The target is glyoxalase-bleomycin resistance protein-dioxygenase.

Target sequence: MIKGIFETHLNVTNLERSHHFYEKIVGLPHAYGQKERGNSFYWIGGAGNAMLGLWEKEPEQVQRQHFAFHVSLEDMKHAVTYLEDKGITTHNFLDDDIGELYVFGWMPAVSVYFTDPDGHSLEFISMLPDEAKPEMGMVPWSTWEKLHGRA

Starting binder: RRRRRRRRAIARIAARIVVALIAAAALAIFELENSGDDSEENEERIEELEELLQQLQELLQELVKIIKQ

Predicted complex (target, then binder):
């Protein structure tokens, strides 16, 4: 019955600023917008697959949200460089200084985090091609690759 | 606020150490499992490391709660 999440919405304080961020920096194709109503919508994963909606609101109506975009593993290998070349600060799950991303072994998946112009927490996440190992919990990506003979 | 910031800073340092220990334990288990040594001594060594790994993961979860406050 349910095939997935089709849509999520974010409240933003400046629609023009967020339009630039989600379209040009994150790379979501613009689908529809009504400037007079303060909304703008973007395709996620191609037209008809999923959607992000932005709604312009007063600052007190903007509560920090979190969600993640699926990205290919190939794109994930370059995601930090891609975002930082566009001026976006990234961090790993612990927000530490080990210089690499963490793998959640129970999925398994690797993630990178960043922030939109209003402080919403965003994530790129990619599934790894291995069996889940819940006992590993969370390990650095380099450790996961060593365990699987890829480093 | 100063106490929370200090507590989070200590937790981040501790989490980095715990993550390093988790990685080391996971790699040690991997090496022992692939050593070809089927002795009871080797199996006991692996079991001890698995227990340590579980304890380290639980500790990391508690540190993450502090970091994410």
């Amino acid at each position: 019955m349910i095939k997935g999440i089709f849509e999520t919405h974010l409240n933003v304080t400046n629609l023009e600023r967020s339009h630039h961020f989600y379209e040009k920096i994150v790379g979501l194709p613009h689908a529809y917008g009504q400037k007079e109503r303060g909304n703008s919508f973007y395709w996620i994963g191609g037209a008809g697959n999923a959607m992000l909606g932005l709604w312009e609101k007063e600052p007190e109506q903007v509560q920090r949200q979190h969600f993640a975009f699926h990205v290919s593993l190939e794109d994930m290998k370059h995601a930090v460089t891609y975002l930082e070349d566009k001026g976006i600060t990234t961090h790993n799950f612990l927000d530490d200084d080990i210089g690499e991303l963490y793998v959640f072994g129970w999925m398994p998946a690797v993630s990178v985090y960043f922030t939109d112009p209003d402080g919403h927490s965003l994530e790129f996440i990619s599934m790894l091609p291995d069996e889940a190992k819940p006992e590993m919990g969370m390990v650095p990506w380099s450790t996961w690759e060593k365990l699987h003979g890829r480093a | 606020r100063r106490r929370r910031r200090r507590r989070r800073a200590i937790a981040r340092i501790a989490a980095r150490i715990v993550v390093a220990l988790i990685a080391a334990a996971a790699l040690a288990i991997f090496e022992l499992e692939n050593s070809g040594d089927d002795s009871e001594e080797n199996e006991e060594r692996i079991e001890e490391l698995e227990e340590l790994l579980q304890q380290l993961q639980e500790l990391l979860q508690e540190l993450v709660k502090i970091i994410k406050q």

Every structure and outcome here is computed, with no experiment behind it.

## Mutant 1: L53M and V64L

Relative to the starting design, our first incumbent, L53M with V64L is predicted to bind about the same. On the binder's second helix, M53 settles against target M136, which leucine only grazed, while L64 largely gives up valine's packing on target F93. Gains and losses elsewhere also seem to cancel, and the incumbent stays.

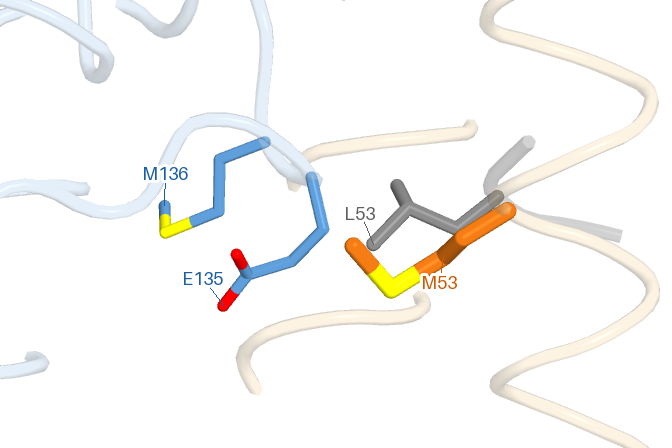
L53M near target E135 and M136, with the old side chain gray, the new one orange and target residues blue. Dashes in these pictures mark polar contacts in a single prediction; the text goes by what most predictions agree on, which may be fewer bonds.

## Mutant 2: F30W and Q57Y

The predicted change in binding for F30W with Q57Y is a decrease. In the incumbent, F30 on the first helix rests on target L147, and Q57 hydrogen-bonds to the backbone of target M136. Either larger replacement might crowd its site, but the mutant has no reliable pose to check.

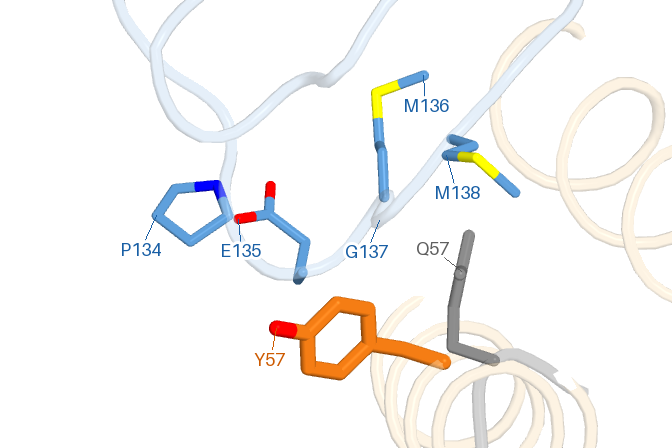
Q57Y beside target residues P134 to M138.

## Mutant 3: V19I and I67F

After V19I and I67F, the binder is expected to hold the target more loosely than the incumbent does. Binder V19 sits against target Y102 and P140, while I67 just brushes target L94. Added bulk may fit poorly at either, though the mutant's placement is too uncertain to say.

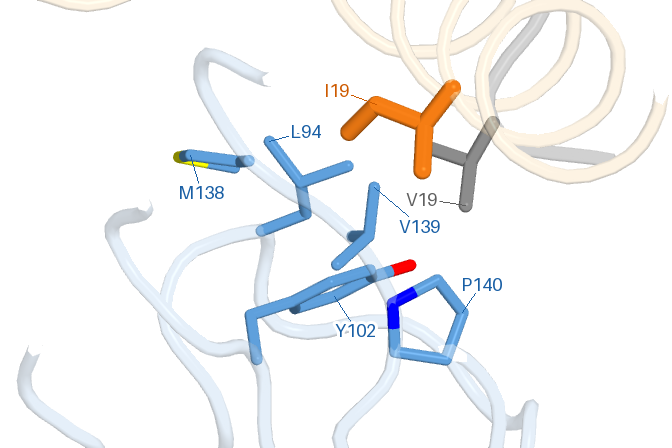
V19I with target L94, Y102 and P140.

## Mutant 4: R12A and R16L

The R12A, R16L mutant is predicted to bind far less avidly than the incumbent. Binder R12 hydrogen-bonds to the backbone of target L94, and R16 forms a salt bridge with target D97 while lying against I98. No trustworthy pose emerges, plausibly because two positive charges facing an acidic loop are gone.

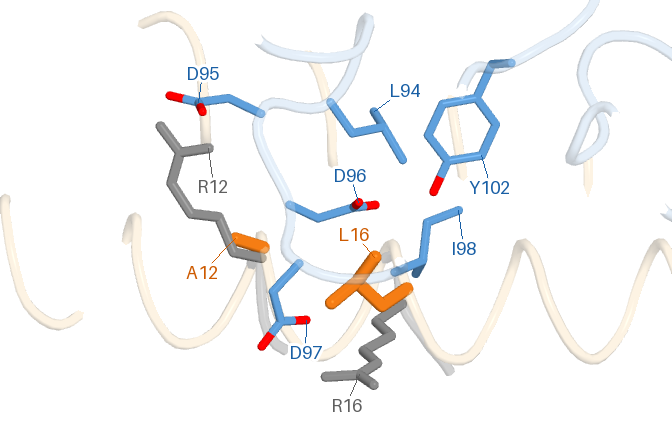
R12A and R16L laid onto the earlier pose, near target L94 to I98.

## Mutant 5: R16F and L53E

For R16F with L53E, the computed call is greatly weakened binding. Phenylalanine cannot keep the salt bridge to target D97, and E53 would bring a negative charge near target E135. Either could hurt, and the model cannot place this mutant with confidence.

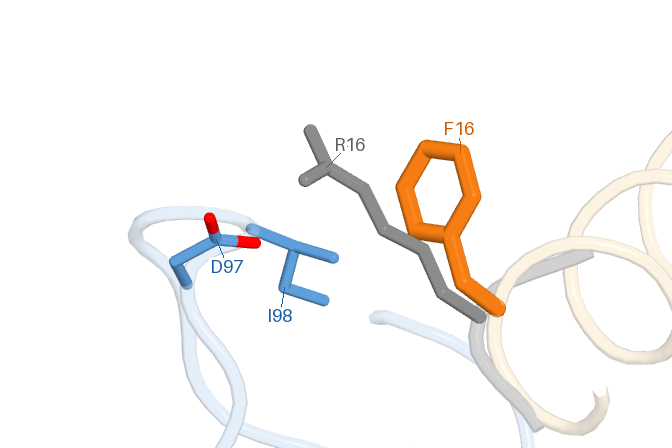
R16F laid onto the earlier pose, beside target D97 and I98.

## Mutant 6: R16K and A20M

The R16K, A20M mutant looks, in the prediction, like a better binder than the incumbent. K16 preserves the salt bridge to target D97 and the packing on I98, and binder A15 now meets target L94. M20 finds no steady partner, so the contacts say little about which substitution helps. Both carry forward.

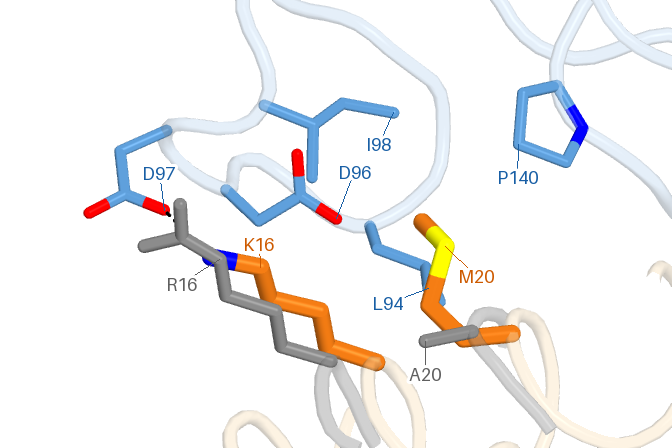
R16K and A20M with target L94, D97 and I98.

## Mutant 7: V19T and V64E

Relative to the new incumbent, V19T with V64E is predicted to bind far worse. Both valines cover nonpolar target side chains: Y102 and P140 for V19, F93 for V64. Burying a hydroxyl or carboxylate there would cost favorable contacts with water, a likely explanation, although no dependable pose supports it.

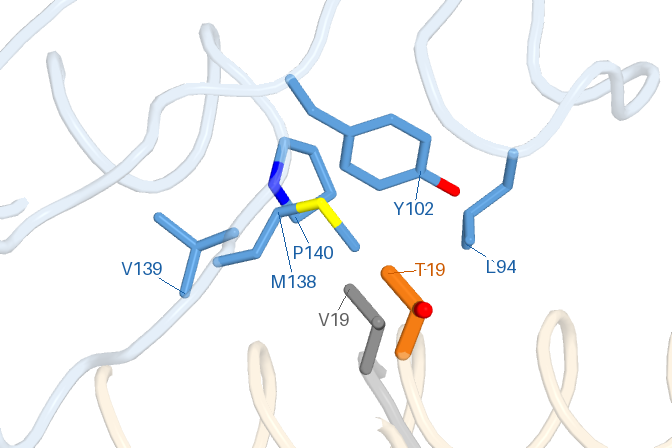
V19T with target L94, Y102 and P140.

## Mutant 8: R12M and L27I

With R12M and L27I, predicted binding decreases. M12 leans on target D95 but loses arginine's hydrogen bond to the L94 backbone. Binder L27 spans T143, K146 and L147 on a target helix, whereas isoleucine, branching closer to the backbone, keeps only K146. Either loss could be responsible.

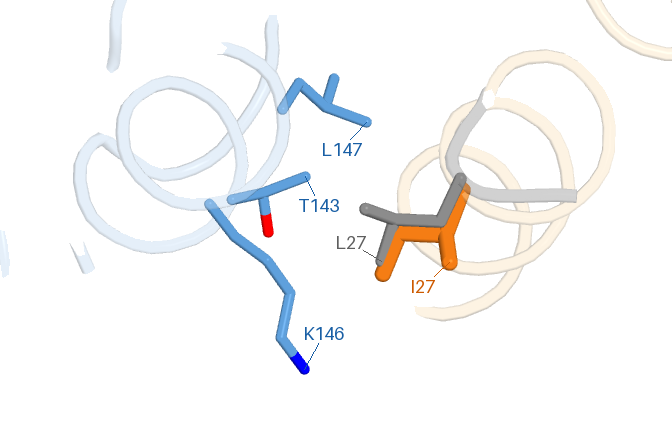
L27I facing target T143, K146 and L147.

## Mutant 9: M20D and L53M

After M20D and L53M, the modelled grip is looser than the incumbent's. M53 gains packing on target E135 and M136, and neither residue at binder position 20 makes a steady contact, so the contacts don't explain the drop. Aspartate may be unwelcome near the acidic loop, or may destabilize its own helix.

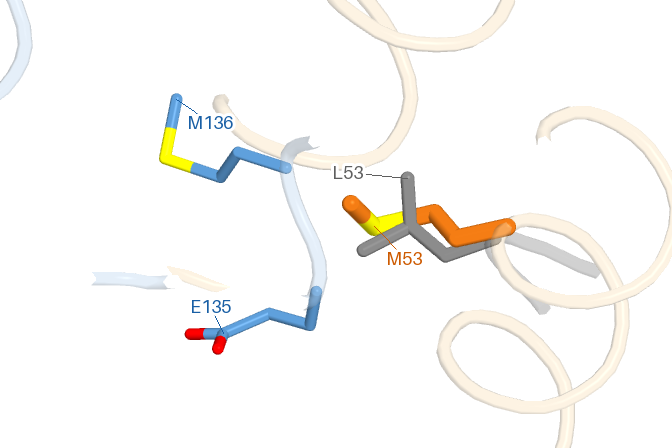
L53M beside target E135 and M136.

## Mutant 10: K16L and I22M

The K16L, I22M mutant is expected to bind much less avidly than the incumbent, and its pose is unresolved. Binder I22 only skims target M136, M138 and V139, so I suspect the removal of K16's salt bridge to target D97. Every uncharged replacement at 16 has fared badly, though always alongside another substitution.

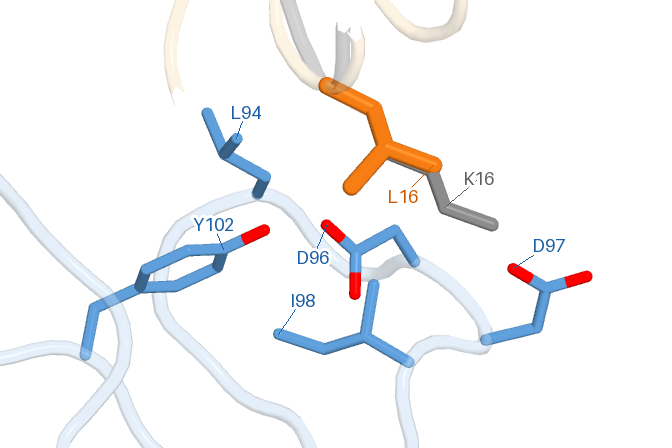
K16L laid onto the earlier pose, near target D96, D97 and I98.

## Mutant 11: R12K and I22K

For R12K with I22K, the computed call is improved binding. K12 trades the hydrogen bond to target L94 for a salt bridge with D95. K22 hydrogen-bonds to the backbone of target M136 and M138, which isoleucine's side chain cannot do, while binder Q57 loses its bond to M136. Either lysine may supply the gain, and both enter the incumbent.

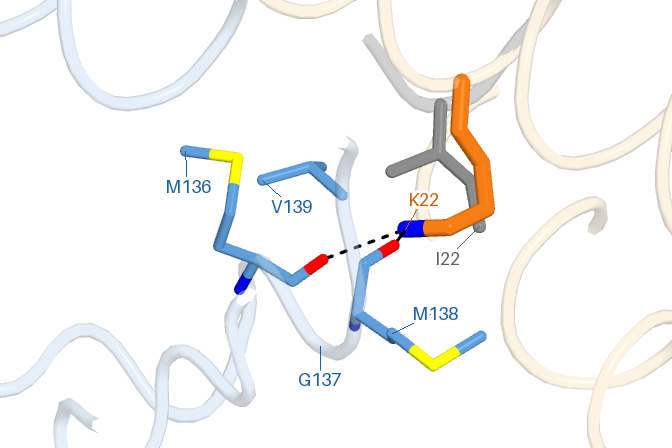
I22K beside target M136, G137, M138 and V139.

## Mutant 12: A15G and L53R

The A15G, L53R mutant looks, as modelled, like a better binder than the incumbent. R53 lies against target M136, and its charge may suit neighboring E135, though no salt bridge appears. G15 retains little contact with target L94. Binder Q57 gains a hydrogen bond to the target G137 backbone, while V19 leaves target P140 and M20 leaves a contact it had acquired with I98. The binder may be settling slightly differently, and both substitutions are kept.

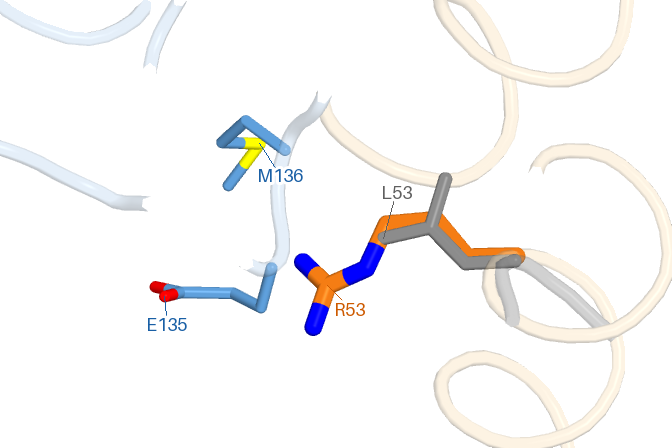
L53R beside target E135 and M136.

## Mutant 13: K12I and F30H

Relative to that incumbent, K12I with F30H is predicted to bind far worse. I12 touches target D95 and D96 but cannot pair with their charges, although binder R8 takes over the D95 salt bridge. H30 still meets target L147, with a more polar ring that probably suits leucine less. Binder Q57 also loses its bond to target G137.

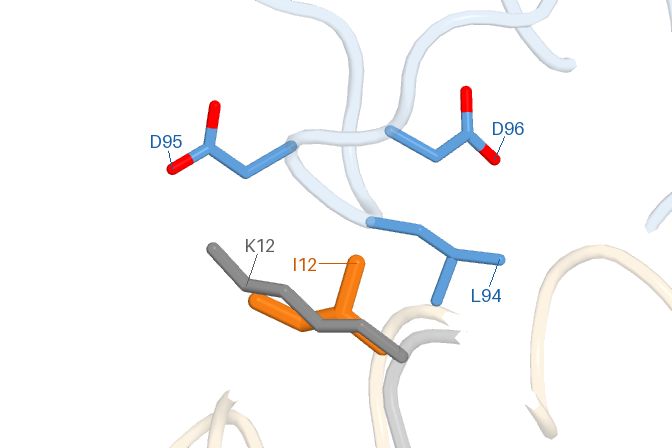
K12I with target L94, D95 and D96.

## Mutant 14: A26V and V64I

The predicted change for A26V with V64I is essentially none. V26 keeps target L147 and adds M136, and I64 covers target F93 as valine did. Binder R53 and Q57 lose their contacts with target M136 and G137, perhaps offsetting the added packing. The incumbent is retained.

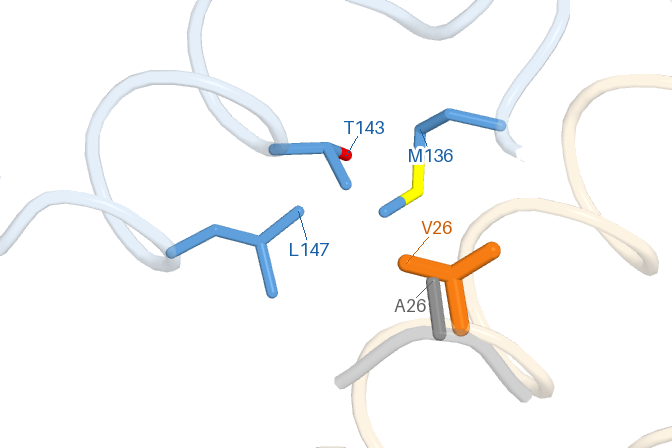
A26V among target M136, T143 and L147.

## Mutant 15: V19P and Q57R

After V19P and Q57R, the binder is expected to hold on far more loosely than the incumbent. Proline probably distorts the first helix just where V19 meets target Y102, and arginine may be too long to reproduce Q57's bond to target G137. With no credible pose, both remain conjecture.

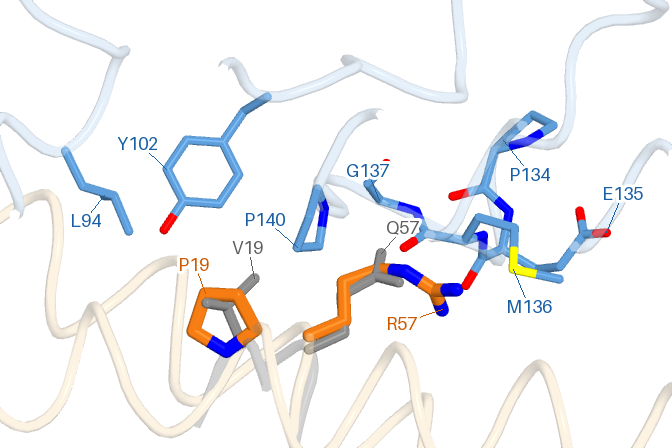
V19P and Q57R laid onto the earlier pose, with target Y102, M136 and G137.

## Mutant 16: K12I and K16R

The K12I, K16R mutant is predicted to bind far less avidly than the incumbent. Neither new residue keeps a steady target contact, so the salt bridges to target D95 and D97 both disappear, as does binder Q57's hydrogen bond. Arginine reached D97 in the starting design, so its failure here presumably depends on the surrounding sequence.

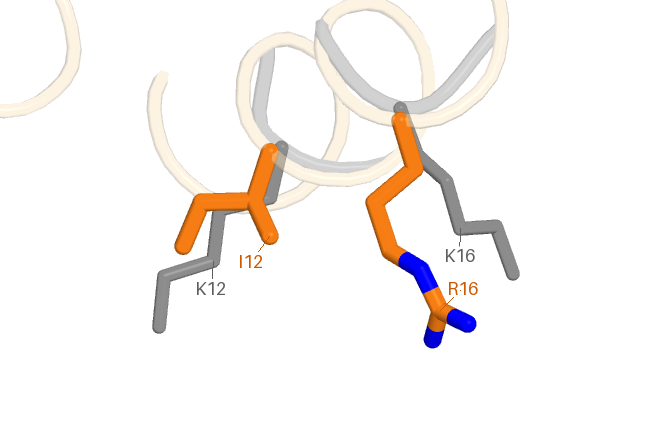
K16R and K12I, with the old binder laid onto the new pose.

## Mutant 17: K16R and Q57N

For K16R with Q57N, the computed call is sharply weakened binding, with no convincing pose. Binder K16 fits against target D96 and I98 while pairing with D97, and arginine's broader head may fit less well. Asparagine, one carbon shorter than glutamine, may fall short of target G137.

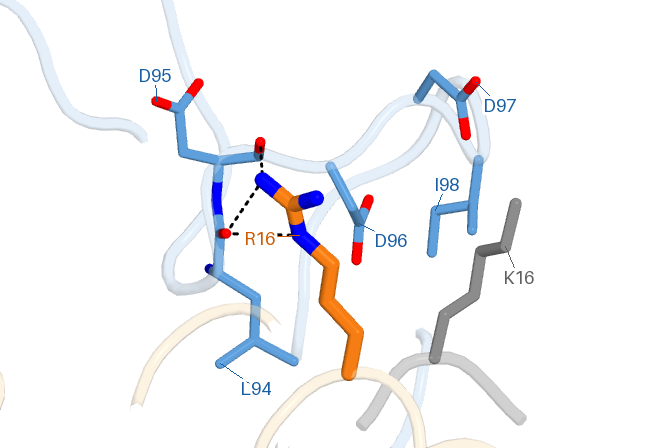
K16R near target residues L94 to I98.

## What the target wants

The best design is mutant 12, carrying R12K, A15G, R16K, A20M, I22K and L53R. It has a confidently modelled interface and is predicted to bind far better than the start.

Final binder: RRRRRRRRAIAKIAGKIVVMLKAAAALAIFELENSGDDSEENEERIEELEELRQQLQELLQELVKIIKQ

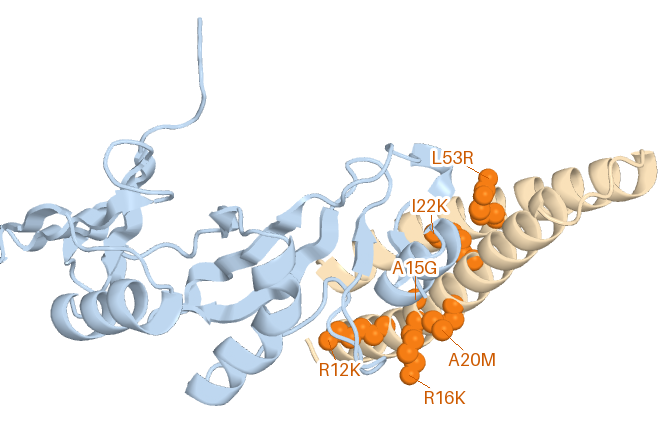
The final complex, with the target pale blue, the binder pale orange and side chains that differ from the start as orange spheres.

The predictions favor positive charge at binder positions 12 and 16, best supplied here by lysines pairing with target D95 and D97. They also favor hydrogen bonds to exposed target backbone: binder K22 to M136 and M138, Q57 to G137, and K68 to F93, though K68 was never varied. Binder R53 adds packing on target M136.

The remaining contacts are largely nonpolar. Binder V19 covers target Y102, and V64 covers target F93, where leucine and isoleucine also appear tolerated. Binder A23, A26, L27 and F30 line the target surface formed by P140, T143, K146 and L147.

The predictions argue against uncharged residues at binder positions 12 or 16, a return to arginine at 16, acidic residues at 20, 53 or 64, and replacing V19, L27, F30 or Q57. Since substitutions always came in pairs, each individual preference is an inference.